# Shaping a two-helix minibinder against an OmpR/PhoB-type domain

We begin with a 67-residue minibinder whose two helices lie across an OmpR/PhoB-type domain-containing protein from a Ktedonobacteraceae bacterium.

Here is the target: MSQQFKYFQLHPLLAETTHLILNYDQGILSLVVGEEILEQQLLSPSEMYVIDALLKNYPEYCPYEAVLAAMTGKSIDACREKVLWGLEEGTVDVVMRPVRNLLGRCRLKLRPFGIEIKSLVHMGYLLVPLKRKSGARVNFSTLERVEKK

And here is the starting design: MSEEEYEEELDKLLKEYEKMAKIFVKLMRKAKKEKGPAAARKVYKEFLKFNKSVKKAIRKLAEKAEK

The predicted pose of the binder on its target:
Amino acid sequence: MSQQFKYFQLHPLLAETTHLILNYDQGILSLVVGEEILEQQLLSPSEMYVIDALLKNYPEYCPYEAVLAAMTGKSIDACREKVLWGLEEGTVDVVMRPVRNLLGRCRLKLRPFGIEIKSLVHMGYLLVPLKRKSGARVNFSTLERVEKK
Amino acid sequence: MSEEEYEEELDKLLKEYEKMAKIFVKLMRKAKKEKGPAAARKVYKEFLKFNKSVKKAIRKLAEKAEK
Repeated sequence: MSQQFKYFQLHPLLAETTHLILNYDQGILSLVVGEEILEQQLLSPSEMYVIDALLKNYPEYCPYEAVLAAMTGKSIDACREKVLWGLEEGTVDVVMRPVRNLLGRCRLKLRPFGIEIKSLVHMGYLLVPLKRKSGARVNFSTLERVEKK
Repeated sequence: MSEEEYEEELDKLLKEYEKMAKIFVKLMRKAKKEKGPAAARKVYKEFLKFNKSVKKAIRKLAEKAEK
């Protein structure tokens, strides 16, 4: 009995009234506030498995071996041994190379939801709120703006 | 706890843990070079314990922010 949908309430990553819904059958991730769908992203199967692993681990970081297992379908124990070897040899970046482009795509898919994937050196990946640029500017020179009018 | 306080505290926590993670990996590599793979595996087991404590601390901070 596989789940077709999974509901993620991710406070404090997202506002308390905000949910993510993952449709496993169609690979659609949806941002929902109340009953309104505000954003949707179509995920490839690989993107879905990795994003699912990241979401399921939140609020904790997702270890390297879990990301490898999500992408490759190999056992967590086998992936853990690869990660150990990479740590010992200074080659974790080589071990994680197969997922590098996939993680980049996952980052792009999560940005419209206000979510960033933070890399934690030697540990894994953590979902954090995307830092917003100071782009919705309240013009603190309101007096100057009124004078121009 | 506000979202800004959570983000600030999380950033402080992660920076400290990344510093410790770098130390553990250096010790692991030194142990392997000087004493062989078994010594490196012993350090790795301690690193895994550290990793579990990091995961617990992150969860606890998130729980504090939820309340």

The binder's first helix runs along the target's strands, past Pro129, Leu126 and Leu120, and over the loop holding Val121 and His122. Where the binder turns back, both helices meet a target helix bearing Leu84, Leu87 and Glu88. The second helix then follows the target's Pro59–Tyr61 loop and ends beside its His11 and Pro12.

Every structure and outcome you will meet is a model's prediction, plausible but unconfirmed by experiment. Each mutant is built on, and compared with, the best design so far, which we call the incumbent.

## 1. F47Q

The predicted interaction between the target and the F47Q mutant suffers. The binder's Phe47, in the second helix, rests against the target's Leu87 and His122, whereas glutamine only brushes the histidine. A flexible, polar side chain is probably a poor cover for that leucine, and new contacts from the binder's Tyr6 and Tyr17 do not compensate.

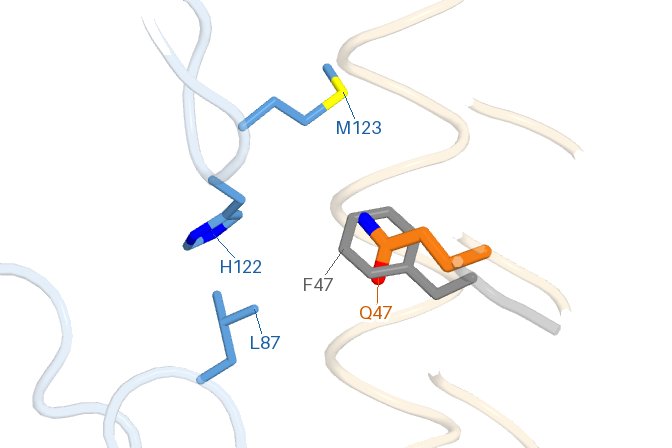
F47Q beside the target's Leu87, His122 and Met123, with the old side chain gray, the new one orange and target residues blue. In every panel, a dashed line is a polar contact in that particular model; the text goes by what most predictions agree on, which may be fewer bonds.

## 2. E18D/F47M

With E18D/F47M, the modelled binder holds the target less firmly. The binder's Glu18 lies against the target's Leu120 and Val121 and hydrogen-bonds to the Val121 backbone; aspartate, one carbon shorter, loses that bond. The binder's Met47, though hydrophobic, loses the target's Leu87 just as glutamine did. Either substitution could be responsible.

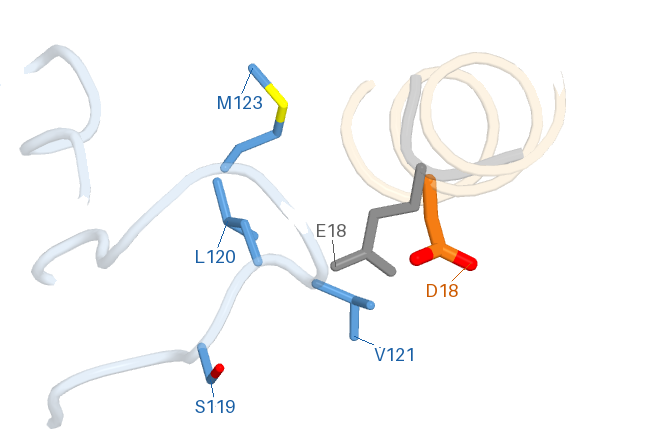
E18D near the target's Leu120 and Val121.

## 3. L14I/K55N

L14I/K55N versus the incumbent: stronger predicted binding. In the binder's first helix, Ile14 keeps leucine's contacts with the target's Lys118 and Leu120 but gives up Leu126. In the second, Asn55 meets the target's Glu60 and Tyr61, as lysine did, and adds a hydrogen bond to the Tyr61 backbone. That bond is an attractive explanation, although the substitutions arrive together. Both carry forward.

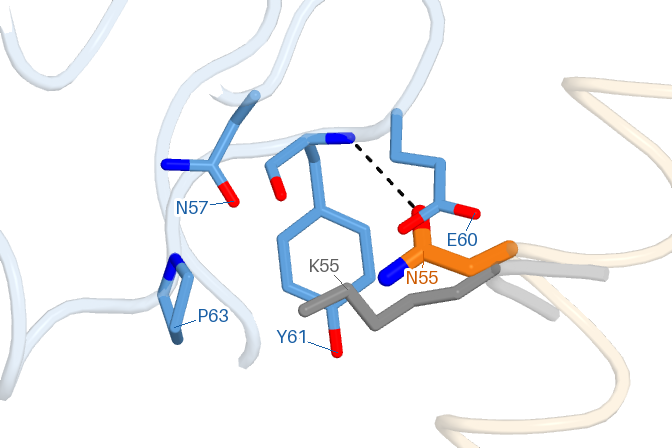
K55N with the target's Glu60 and Tyr61.

## 4. E3R/A21Q

In binding the target, E3R/A21Q presumably makes the binder inferior to the incumbent. Near the binder's N-terminus, Arg3 trades glutamate's salt bridge with the target's Arg137 for contact with its Pro129. The binder's Gln21 touches the target's Met123, as alanine did, and also reaches His122. Charge reversal or crowding might be the cost; we cannot separate them.

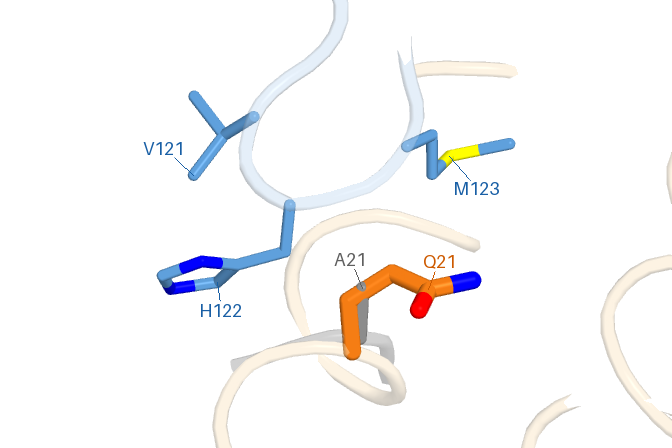
A21Q next to the target's His122 and Met123.

## 5. N55A

The binder with N55A should bind the target less avidly than the incumbent. Alanine still touches the target's Glu60 but loses Tyr61, backbone hydrogen bond included. This lone substitution suggests that the binder's Asn55 does real work: its amide can bond to the target's main chain, and a methyl group cannot.

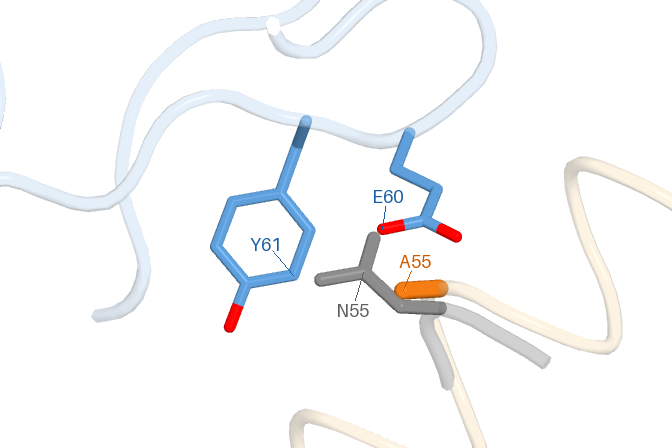
N55A facing the target's Glu60 and Tyr61.

## 6. L10V/V54I

For the complex, L10V/V54I is predicted to be an affinity-reducing change. Shortening the binder's Leu10 to valine all but removes its contact with the target's Leu126. The binder's Ile54 meets the same target residues as valine, Tyr61 and Met123. Lost hydrophobic contact at position 10 is the visible suspect, though extra bulk at 54 may contribute.

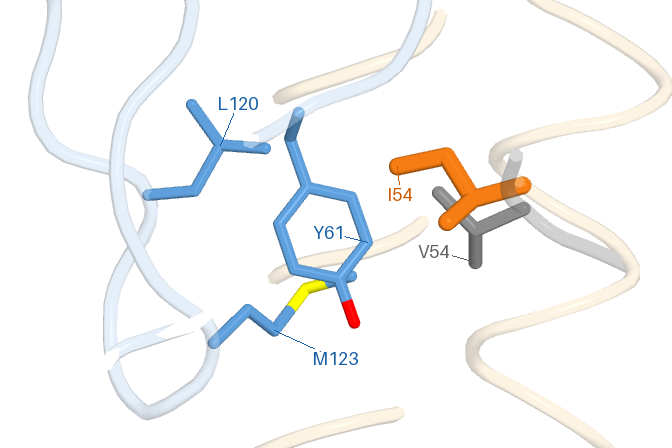
V54I among the target's Tyr61, Leu120 and Met123.

## 7. Y6F

The computed interaction between the target and the Y6F mutant is essentially unaffected. Either aromatic ring, early in the binder's first helix, leans on the target's Pro12, so the hydroxyl appears dispensable. With no clear gain, tyrosine stays.

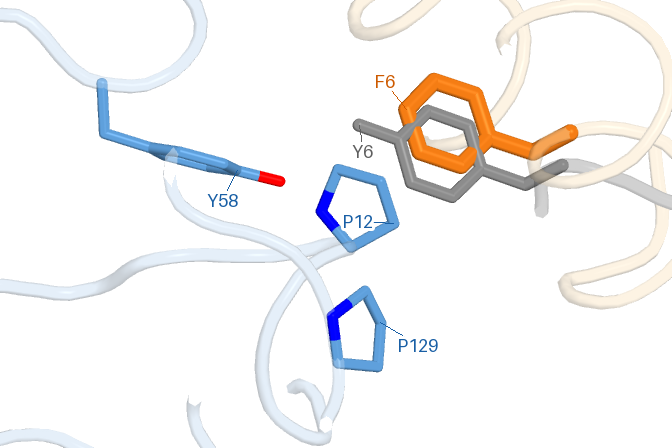
Y6F near the target's Pro12, Tyr58 and Pro129.

## 8. N55W

With N55W, the binder is expected to hold the target far less firmly. Tryptophan still contacts the target's Glu60 and Tyr61, but the backbone hydrogen bond disappears. Alanine also lacks that bond and costs less, so the bulky ring probably fits poorly against this loop as well.

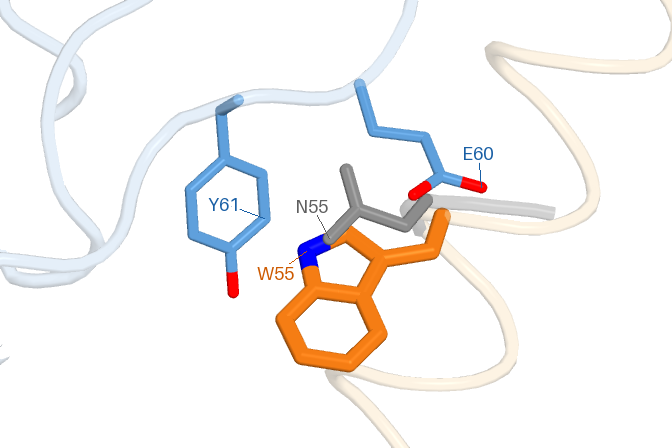
N55W alongside the target's Glu60 and Tyr61.

## 9. E18F/N55Y

E18F/N55Y versus the incumbent: much weaker predicted binding. The model cannot place this mutant reliably, so we have no new contacts to read. Aromatic rings replace the binder's Glu18 and Asn55, which hydrogen-bond to the target's backbone at Val121 and Tyr61, respectively. Losing both anchors could explain the result, but we cannot apportion it.

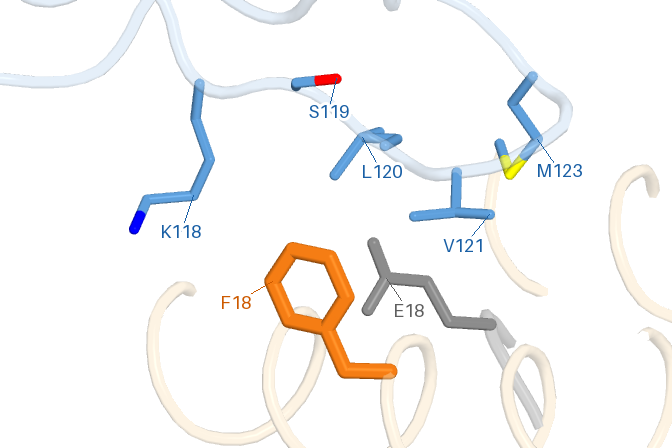
E18F in the vicinity of the target's Leu120 and Val121.

## 10. R29F

For target binding, R29F presumably leaves the binder on par with the incumbent. Late in the binder's first helix, Arg29 hydrogen-bonds to the backbone of the target's Leu87 and lies along its Glu88. Phenylalanine merely grazes Glu88. Apparently some backbone bonds are expendable, and the contacts do not tell us why this one is. Arginine stays.

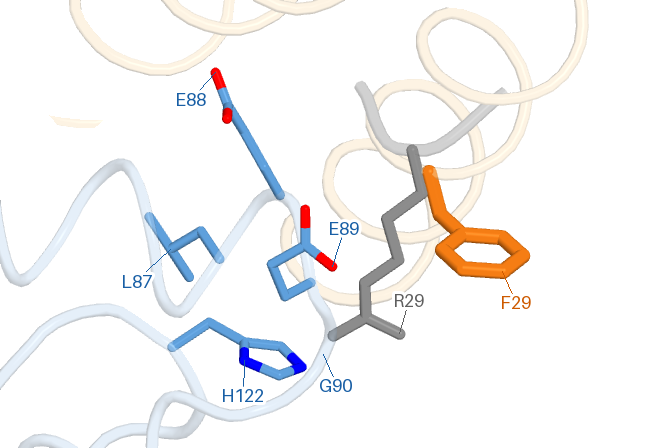
R29F by the target's Leu87 and Glu88.

## 11. E66S

The binder with E66S should bind the target more avidly than the incumbent. At the end of the binder's second helix, Glu66 simply touches the target's His11, while serine hydrogen-bonds to that residue's backbone. A short hydroxyl side chain may suit this close approach better than a long, charged one. Ser66 joins the incumbent.

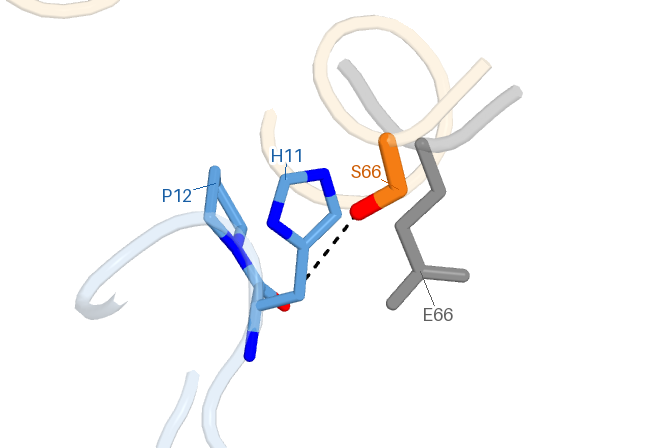
E66S beside the target's His11 and Pro12.

## 12. E7L/Y44N

E7L/Y44N comes out as an affinity-neutral change in the modelled complex. The binder's Leu7 keeps the target's Pro129 but lets go of Lys131. Replacing the binder's Tyr44 with asparagine preserves contact with the target's Leu84 while dropping Arg80 and Leu87. These contacts may matter little, or the substitutions may offset each other. Neither is kept.

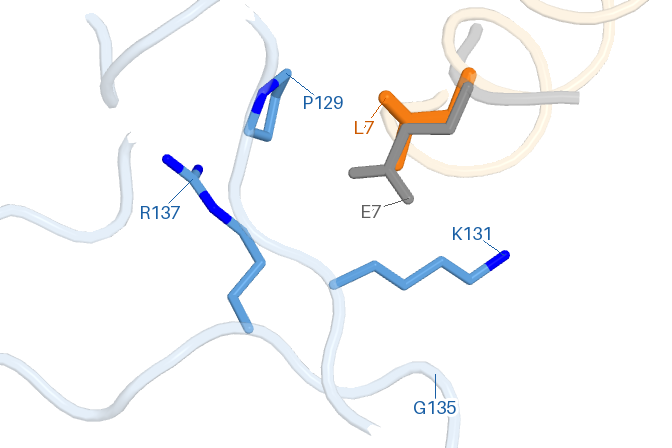
E7L near the target's Pro129 and Lys131.

## 13. E7R/M28Q

The predicted interaction between the target and the E7R/M28Q mutant is about unchanged. The binder's Arg7 gains a salt bridge to the target's Glu116, contact with Val128 and a hydrogen bond to the Pro129 backbone, but approaches the like-charged Lys118. The binder's Gln28 keeps the target's Glu88 and loses methionine's contact with Leu87. Gains and losses may cancel, and the incumbent stands.

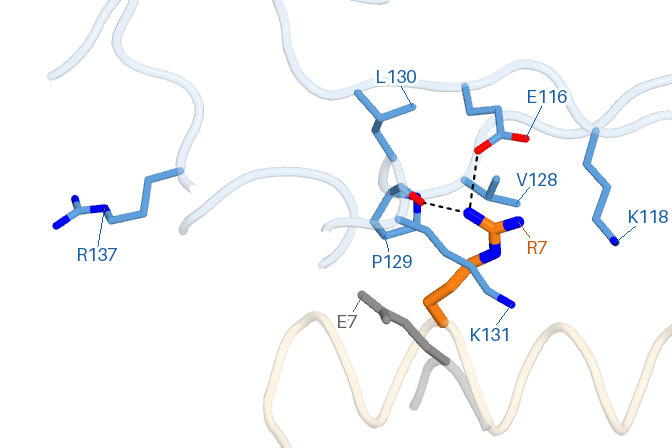
E7R amid the target's Glu116, Lys118, Val128 and Pro129.

## 14. V25I

With V25I, the binder is predicted to hold the target less firmly. Both side chains, in the binder's first helix, meet the target's Leu87 and His122, so the contacts offer no explanation. Perhaps valine already fills the space and an extra carbon crowds it.

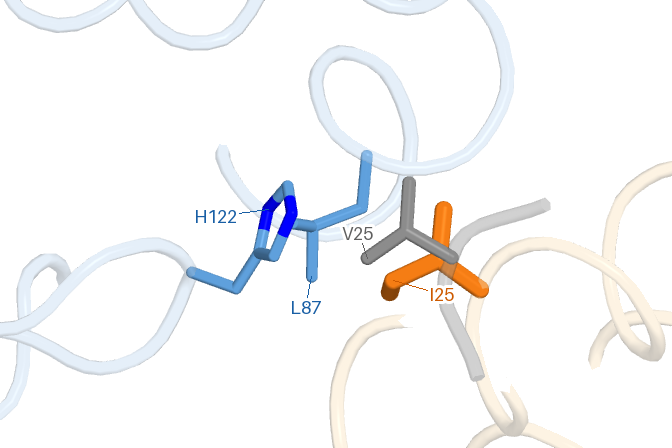
V25I against the target's Leu87 and His122.

## 15. E3N

E3N versus the incumbent: roughly equivalent predicted binding. The binder's Glu3 forms a salt bridge with the target's Arg137; asparagine gives that up and only skims the target's Pro12. The bridge thus seems to contribute little, making its loss alone an unlikely explanation for the E3R/A21Q result. Glutamate remains.

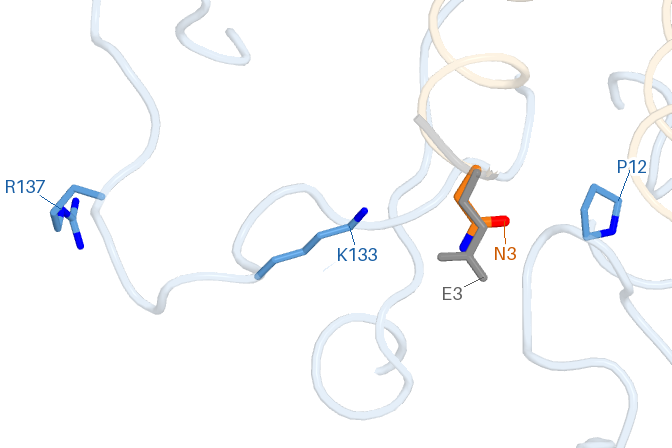
E3N with the target's Pro12 and Arg137.

## 16. Y17F/R29Q

As a partner for the target, Y17F/R29Q presumably makes the binder superior to the incumbent. The binder's Phe17, like tyrosine, makes only glancing contact with the target's Met123. The binder's Gln29 reproduces arginine's hydrogen bond to the target's Leu87 backbone and its contact with Glu88. Unchanged contacts cannot explain the gain or assign it to either substitution. Both carry forward.

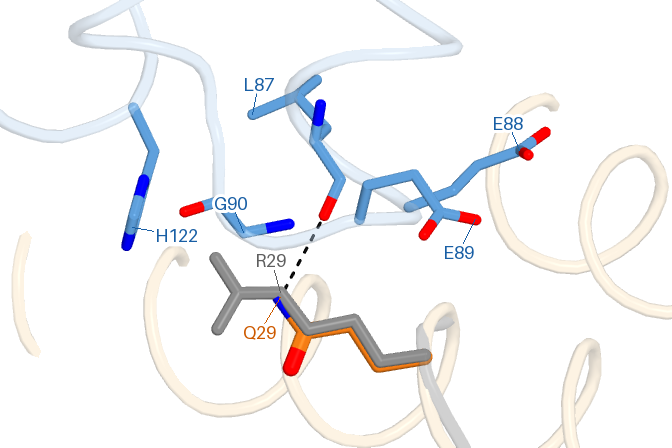
R29Q next to the target's Leu87 and Glu88.

## 17. L48Q

The binder with L48Q should bind the target about as avidly as the incumbent. Leu48, in the binder's second helix, has no persistent contact with the target, and glutamine just reaches the target's Arg80. This position seems peripheral, and leucine is retained.

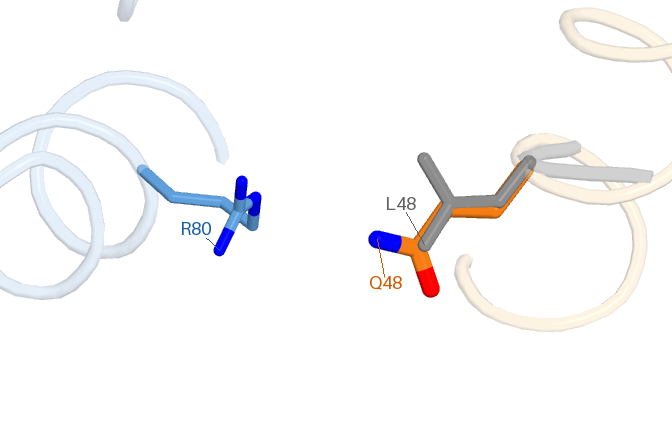
L48Q near the target's Arg80.

## The resulting design and what the target wants

The best design carries L14I/Y17F/R29Q/K55N/E66S. Its interface is modelled with confidence, and its predicted binding is far better than that of the start.

Here is its sequence: MSEEEYEEELDKLIKEFEKMAKIFVKLMQKAKKEKGPAAARKVYKEFLKFNKSVNKAIRKLAEKASK

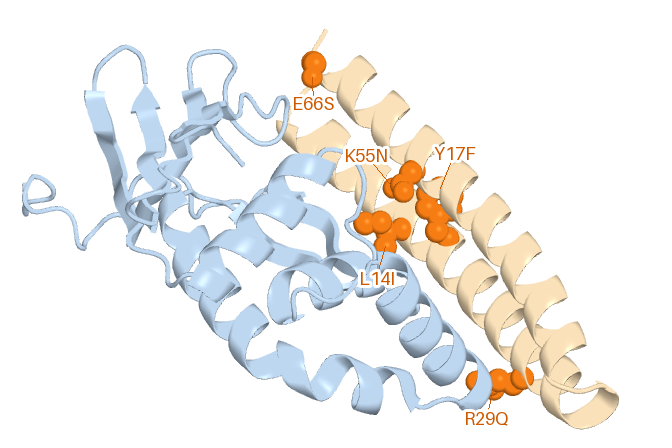
The whole final complex, with the target pale blue, the binder pale orange and the side chains that differ from the start as orange spheres.

The predictions favor a hydrophobic center of closely matched sizes. On the binder, that means aromatic Phe47 and compact Val25 against the target's Leu87 and His122. Mutants with other substitutions also suggest keeping the binder's Leu10 on the target's Leu126, its Val54 on Tyr61 and Met123, and its small Ala21 on Met123.

Around that center, they favor polar side chains that reach the target's backbone: most clearly the binder's Asn55 at Tyr61, and probably its Glu18 at Val121. The binder's Ser66 is favored too, although its bond to the target's His11 is not evident in the final model. Ile14, Phe17 and Gln29 belong to improved binders, but their individual worth is unresolved.

The binder's positions 3, 6, 7 and 48 look more forgiving. The predictions argue against glutamine at binder position 47, isoleucine at 25, alanine at 55 and, most strongly, a bulky aromatic ring in place of Asn55.